The target is a eukaryotic cyclin-dependent kinases regulatory subunit.

Target sequence: MSHKQIYYSDKYDDKEFEYRHVMLPKDIAKLVPKTHLMSESEWRNLGVQQSQGWVHYMIHEPEPHILLFRRPLPKKPKK

Starting nanobody, numbered sequentially along its chain: QVQLVESGGGSAQPGGSLRLSCAVSGSSILNAIIGWFRQAPGKQRELVARIRGFPDVINYADSVKGRFTISRDNGWNTVYLQSNSLKPEDSAVYYCNVRPLFKSLPGNGQYWGQGTQVTVSS

The two are predicted to dock like this:
């Protein structure tokens, strides 16, 4: 059953980055470029709404309607 | 519709090993957070290990670091916990937990297995 809205996963993180998956409706997913990772303007033009700093960093070919995002975690001050 | 079947529990001597398995049906483990939790009698359920996302992002409880290894086999939709250097303190019922990353999707919820007993002799 196809859905009509964009879904945003919970975030998860490692030591350097936080990550998020974004699921697109099938009709919007057809517009995702297959040749490059999207810029911020490109994925915002598809209707993805999230704060600044998120990078489309990987293509998951078996599930192309799911976008994989990451962004750097805030660095702690050095001592 | 999502089902989890834990296996691989049993008895071990101190210093021994067991490999726990969690076979998942009805949902893909690639878009889920999968964890192993354990509960000893009279204690609260505690996180042992968690594997998330794609690529894998893994966390361990301090009490098992260096001794336990979580992994997954995407072809069998199964998550494993290789439990080495077992101690009597590791005795507990071990539960597999699957939490879909997309909680807002209709029908997505958190799922628990029935548990598998691990007993390490003292």

All structures and changes in binding described here are computed, not measured.

The first mutant, Phe102 to Ala in the binder's CDR3, is predicted to associate far less readily than the starting nanobody, which remains the working design. Phe102 lies against target Tyr7, Tyr8, Ser9, His21, Val22, Met23 and Ile66, and with Ala no reliable complex emerges. A methyl group probably cannot fill the space the ring occupies.

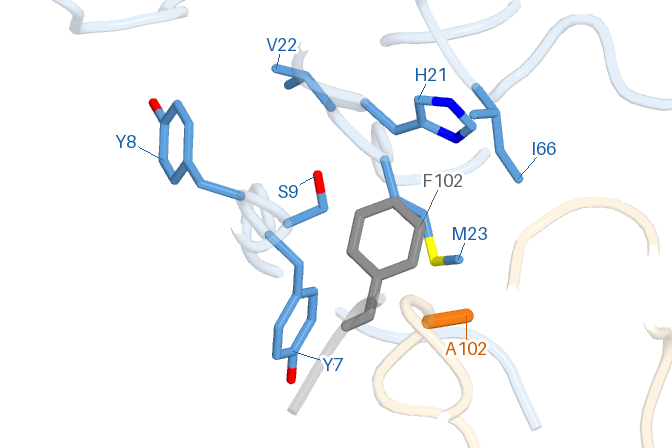
Phe102 to Ala overlaid on the earlier pose near target Tyr7, His21 and Met23, with the old side chain gray, the new one orange and target residues blue. The close-ups each come from a single predicted structure, whose polar contacts are dashed; the discussion ignores those that don't recur across predictions.

With Phe54 changed to Ser in CDR2, the binder is expected to attach more firmly. The ring's packing against target Met58 and His60 gives way to a backbone hydrogen bond to target Tyr57. Binder Ser28 gains a hydrogen bond to target Glu63, while Phe102 leaves Ile66. The smaller residue may let the loop settle differently. Ser54 is carried forward.

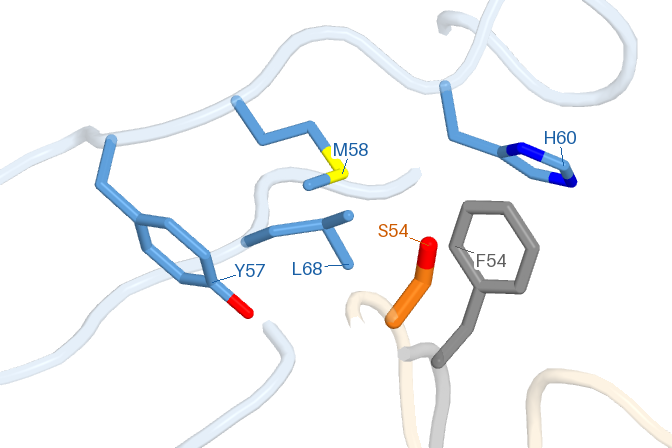
Phe54 to Ser, with target Tyr57, Met58, His60 and Leu68.

Changing Leu30 to Thr in CDR1 together with Arg52 to Glu leaves the working design the far better predicted binder. Leu30 rests on target His60 and Arg52 on target Tyr12, but the mutant has no dependable placement. Lost hydrophobic contact or an acid near target Asp13 could be responsible; the two changes cannot be separated.

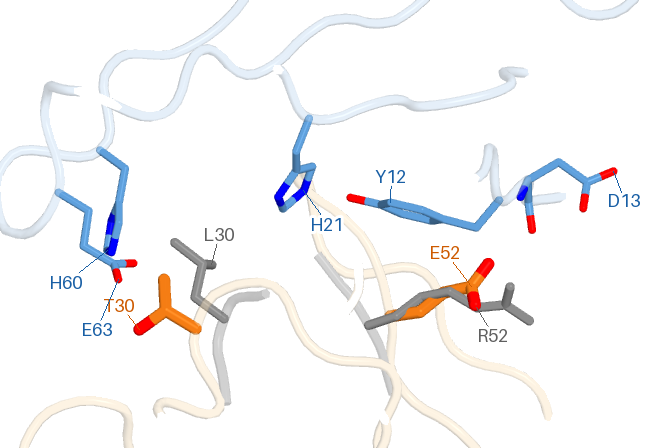
Leu30 to Thr and Arg52 to Glu overlaid on the earlier pose, with target Tyr12, Asp13, His60 and Glu63.

Predicted affinity after changing Asn31 to Leu stands far below that of the working design. This CDR1 asparagine hydrogen-bonds to target His21 and Glu63 and touches Ile66. Leucine cannot make those bonds, which may explain the uncertain docking in this background. Asn31 stays.

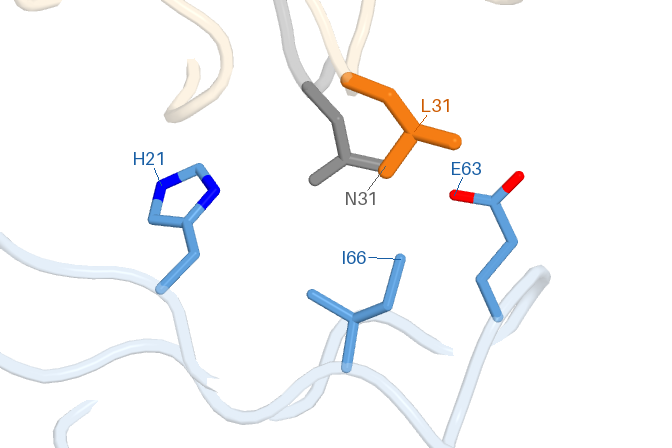
Asn31 to Leu, with target His21, Glu63 and Ile66.

The mutant combining Phe102 to Glu with Leu105 to Ile shows much poorer computed binding and is set aside. Both original CDR3 residues contact target Tyr7 and Met23, and the mutant finds no convincing pose. Burying a carboxylate there is plausibly costly, though the share due to Ile105 is unknown.

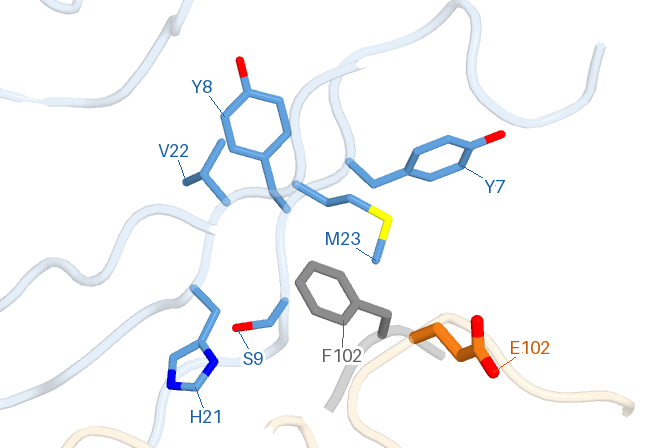
Phe102 to Glu overlaid on the earlier pose, with target Tyr7, Tyr8, His21 and Met23.

Changing Leu30 to Glu greatly hinders predicted binding, so Leu30 is retained. A nonpolar contact with target His60 is exchanged for an acid near target Glu63, and the complex becomes uncertain. Repulsion may contribute, but loss of the leucine's packing would also fit the earlier Thr30 mutant.

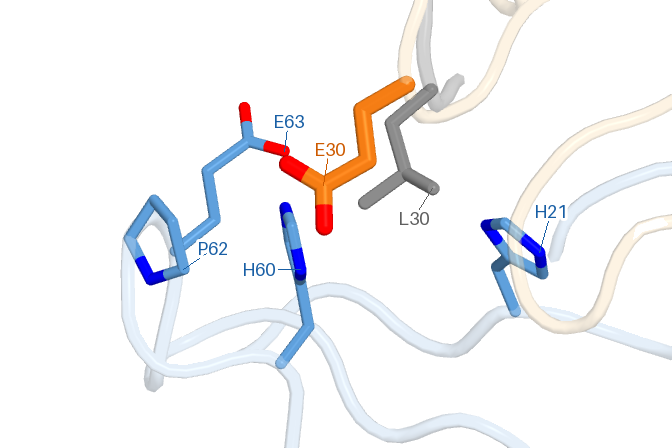
Leu30 to Glu overlaid on the earlier pose, with target His21, His60, Pro62 and Glu63.

The Ile58 to Thr mutant is predicted to associate about as readily as the working design and is not adopted. Neither residue at this CDR2 position touches the target consistently, which presumably explains the tolerance. Binder Phe102 regains target Ile66 without evident benefit.

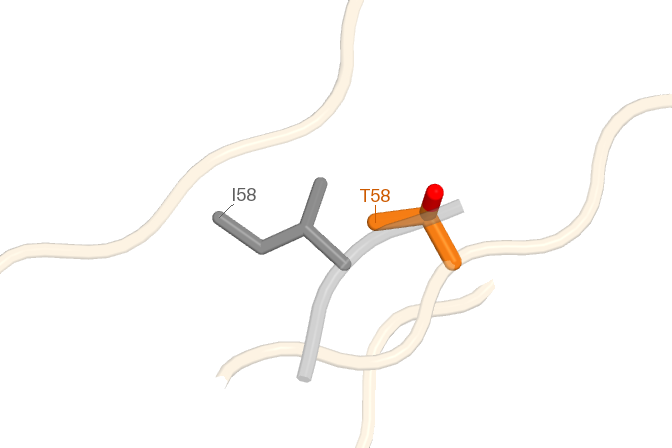
Ile58 to Thr, with no target residue close enough to draw.

With Pro55 changed to Val, the binder is expected to attach about as firmly as before, and Pro55 stays. Valine preserves proline's contact with target Tyr57 and adds Tyr19, which binder Val57 gives up. Binder Ser54 bonds to Tyr57 through its side chain instead of its backbone, and Phe102 reaches Ile66. These exchanges seem to balance.

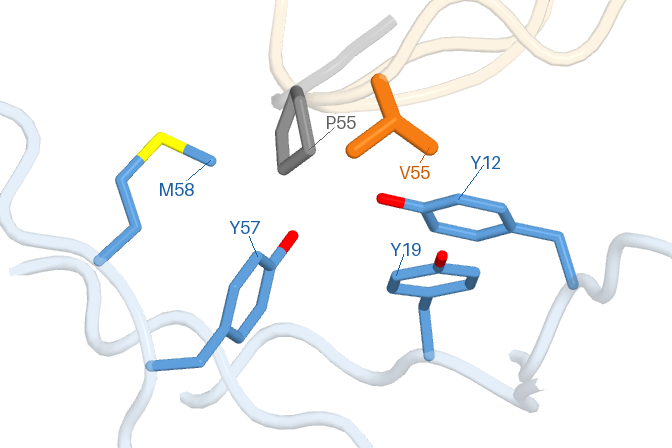
Pro55 to Val, with target Tyr12, Tyr19, Tyr57 and Met58.

Changing Ser54 to Thr leaves the working design the better predicted binder. The backbone hydrogen bond to target Tyr57 disappears, and threonine only grazes target Tyr12 and His21. The bond from binder Ser28 to Glu63 also goes. The added methyl may shift the loop without supplying enough packing to compensate.

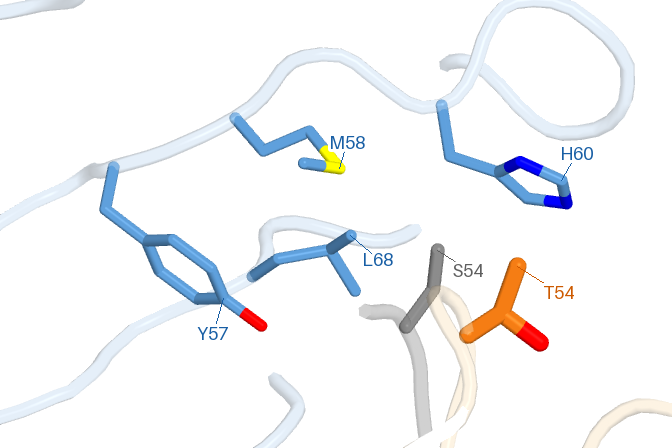
Ser54 to Thr, with target Tyr57, Met58, His60 and Leu68.

Computed affinity after changing Arg52 to Gly and Phe102 to Val falls far below that of the working design, which is kept. Arg52's contact with target Tyr12 and Phe102's broad footprint give way to an unresolved pose. Shrinking Phe102 could suffice, as it does with Ala, so the effect of Gly52 is unknown.

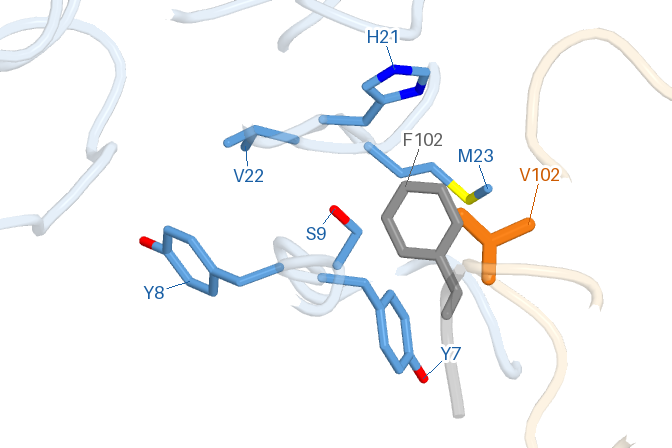
Phe102 to Val overlaid on the earlier pose, with target Tyr7, Tyr8, His21 and Met23.

The Val57 to Thr mutant shows much poorer predicted binding and is dropped. This CDR2 valine nestles against target Tyr12, Asp14 and Tyr19, whereas threonine yields no reliable complex. The two are similar in shape, suggesting that a hydroxyl is poorly accommodated beside these rings.

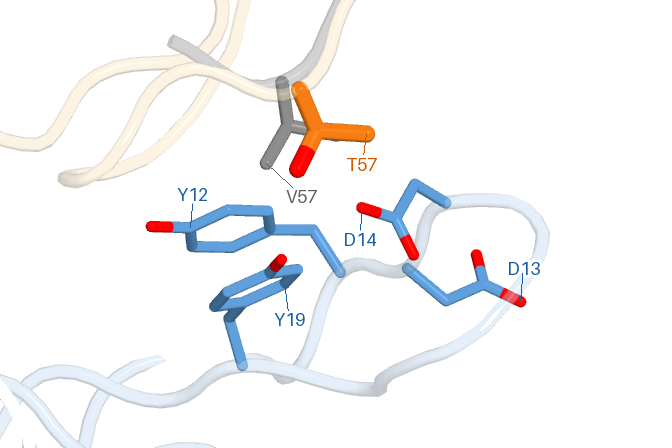
Val57 to Thr overlaid on the earlier pose, with target Tyr12, Asp13, Asp14 and Tyr19.

Together, Arg52 to His and Leu101 to Asn severely hinder modelled binding, and neither is kept. Both original residues touch target Tyr12; Leu101, in CDR3, also meets His21 and shares a backbone-to-backbone hydrogen bond with Asp10. The mutant cannot be placed with confidence. A polar amide may suit this aromatic patch poorly, but His52 could also contribute.

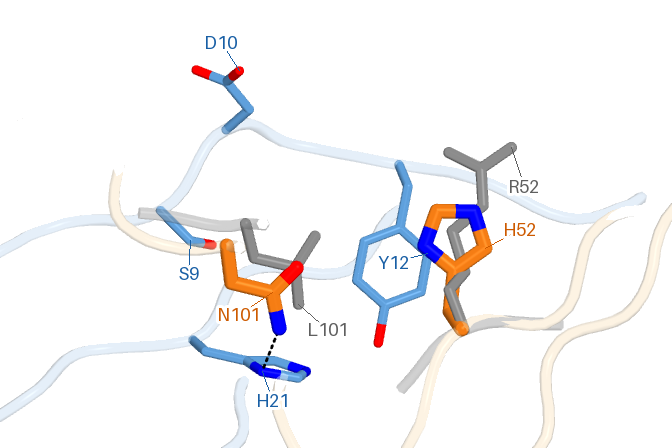
Leu101 to Asn and Arg52 to His, with target Ser9, Asp10, Tyr12 and His21.

The Phe102 to Arg mutant is predicted to associate far less readily than the working design, so Phe102 stays. The ring's contacts around target Tyr7, His21 and Met23 are replaced by no stable arrangement. Arginine is large but charged and flexible, suggesting that bulk alone does not satisfy this site.

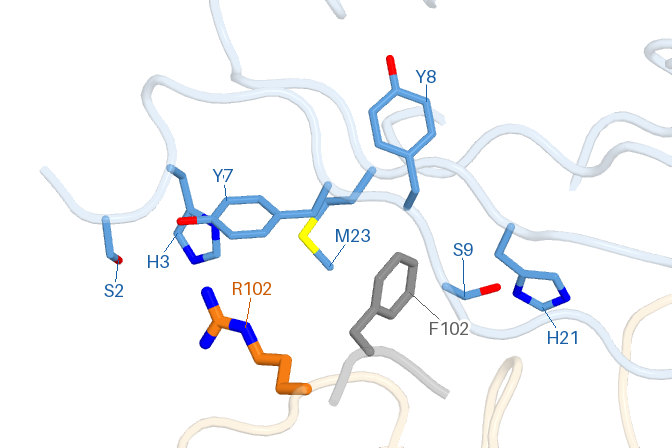
Phe102 to Arg overlaid on the earlier pose, with target Tyr7, Tyr8, His21 and Met23.

With Arg52 changed to Ala, the binder is expected to attach more firmly, and this becomes the working design. Alanine still contacts target Tyr12, so the long charged chain appears unnecessary. Binder Arg99 gains a salt bridge with target Asp10, and Phe102 trades Val22 for Ile66. The Ser28 bond to Glu63 and the Ser54 backbone bond to Tyr57 are lost, so neither seems essential.

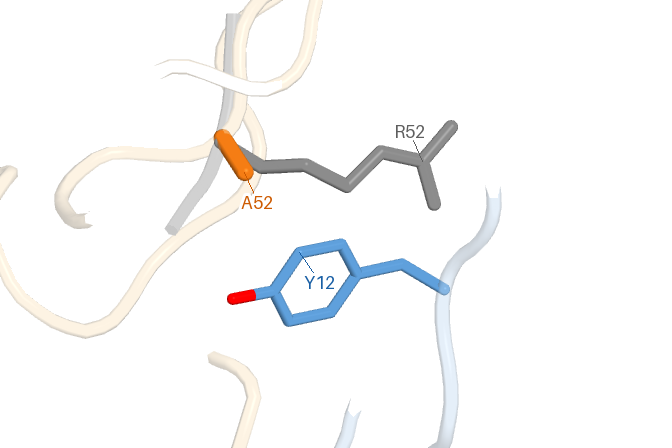
Arg52 to Ala, with target Tyr12.

With Ser54 changed to Ile and Asp56 to Gly, the working design is outperformed in the prediction, and both changes are carried forward. Ser54, by now hydrogen-bonded to target His60, gives way to an isoleucine that packs against His21, His60 and Leu68. Position 56 has no steady contact either way. Binder Pro55 moves from target Tyr57 and Met58 to Tyr12, and Leu101 adds packing on Asp10. Hydrophobic contact and a more flexible loop could each help.

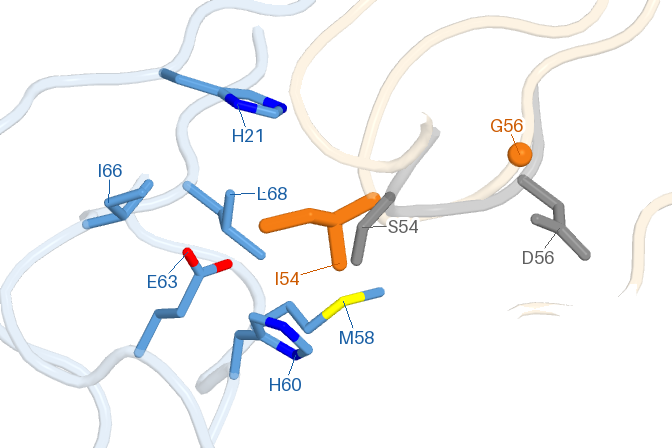
Ser54 to Ile and Asp56 to Gly, with target His21, His60, Ile66 and Leu68.

Predicted affinity after changing Asn31 to Leu and Gln110 to Asp stands above that of the working design, and both are adopted. Position 31 exchanges hydrogen bonds with target His21 and Glu63 for packing against Ile66. Position 110, in CDR3, makes no consistent contact before or after. Leu31 alone was strongly unfavorable earlier, so the remodelled CDR2, Asp110 or both may account for the reversal.

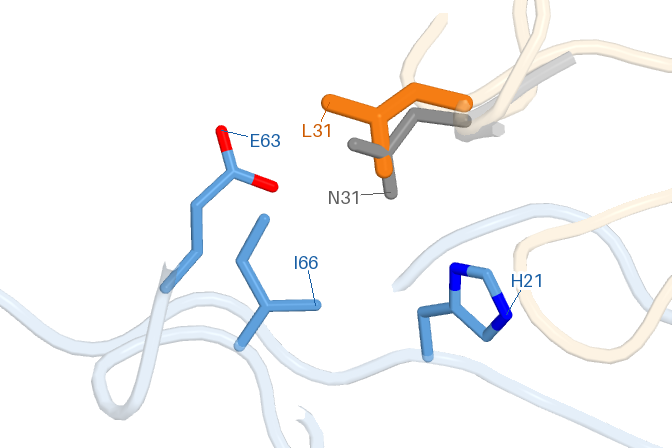
Asn31 to Leu, with target His21, Glu63 and Ile66.

The Gly53 to Ile mutant shows much poorer computed binding and is not kept. Glycine brushes target Tyr12 and His21, while isoleucine makes no lasting contact. Binder Ile54 swaps its packing on His21 for a backbone hydrogen bond, and packing of Pro55 on Tyr12 and Leu101 on Asp10 is lost. CDR2 may need glycine's compactness or backbone freedom here.

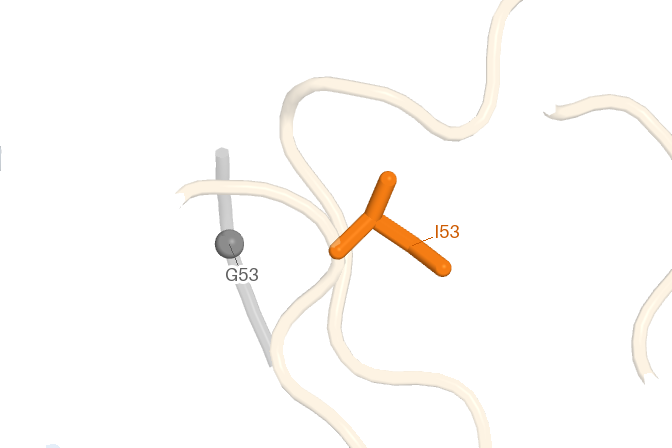
Gly53 to Ile, with the previous binder overlaid on the new pose and no target residue close enough to draw.

The best design overall carries Leu31, Ala52, Ile54, Gly56 and Asp110. It is predicted to bind far better than the starting nanobody, through a confidently modelled interface.

Final sequence: QVQLVESGGGSAQPGGSLRLSCAVSGSSILLAIIGWFRQAPGKQRELVARIAGIPGVINYADSVKGRFTISRDNGWNTVYLQSNSLKPEDSAVYYCNVRPLFKSLPGNGDYWGQGTQVTVSS

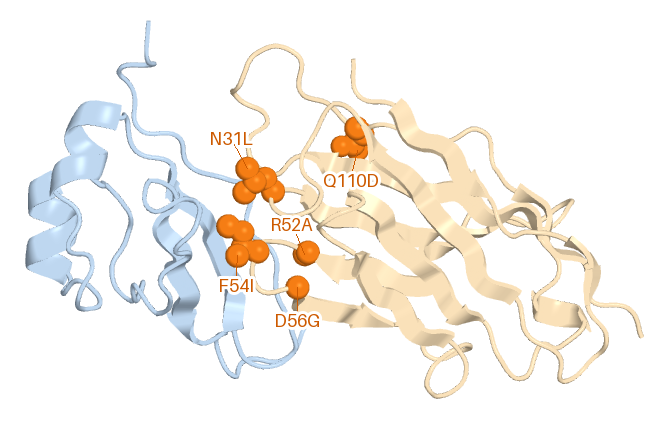
The final complex, with the target pale blue, the binder pale orange and changed side chains as orange spheres.

The predictions favor a largely nonpolar binder surface against the target's aromatic-rich strands and loops. Binder Phe102 anchors it among target Tyr7, Tyr8, Ser9, His21 and Met23, with Leu105 also on Tyr7. Target Tyr12 is surrounded by binder Ile33, Ala52, Pro55, Val57 and Leu101, favoring small or aliphatic side chains. Binder Ile54 covers target His21, His60 and Leu68, and Leu31 meets Ile66, although both are favored only alongside other changes. Polar contacts complete the interface: Leu101's backbone pairs with that of target Asp10, Arg50 forms a salt bridge with Asp13, and Asn59 bonds to the Asp13 backbone. Framework Lys65 lies near target Lys15, an untested possible repulsion.

The predictions disfavor small or charged residues at binder position 102, polar replacements for Val57 and Leu30, threonine at 54 and bulk in place of Gly53. Positions 55 and 58 tolerate the modest changes tried, without predicted gain.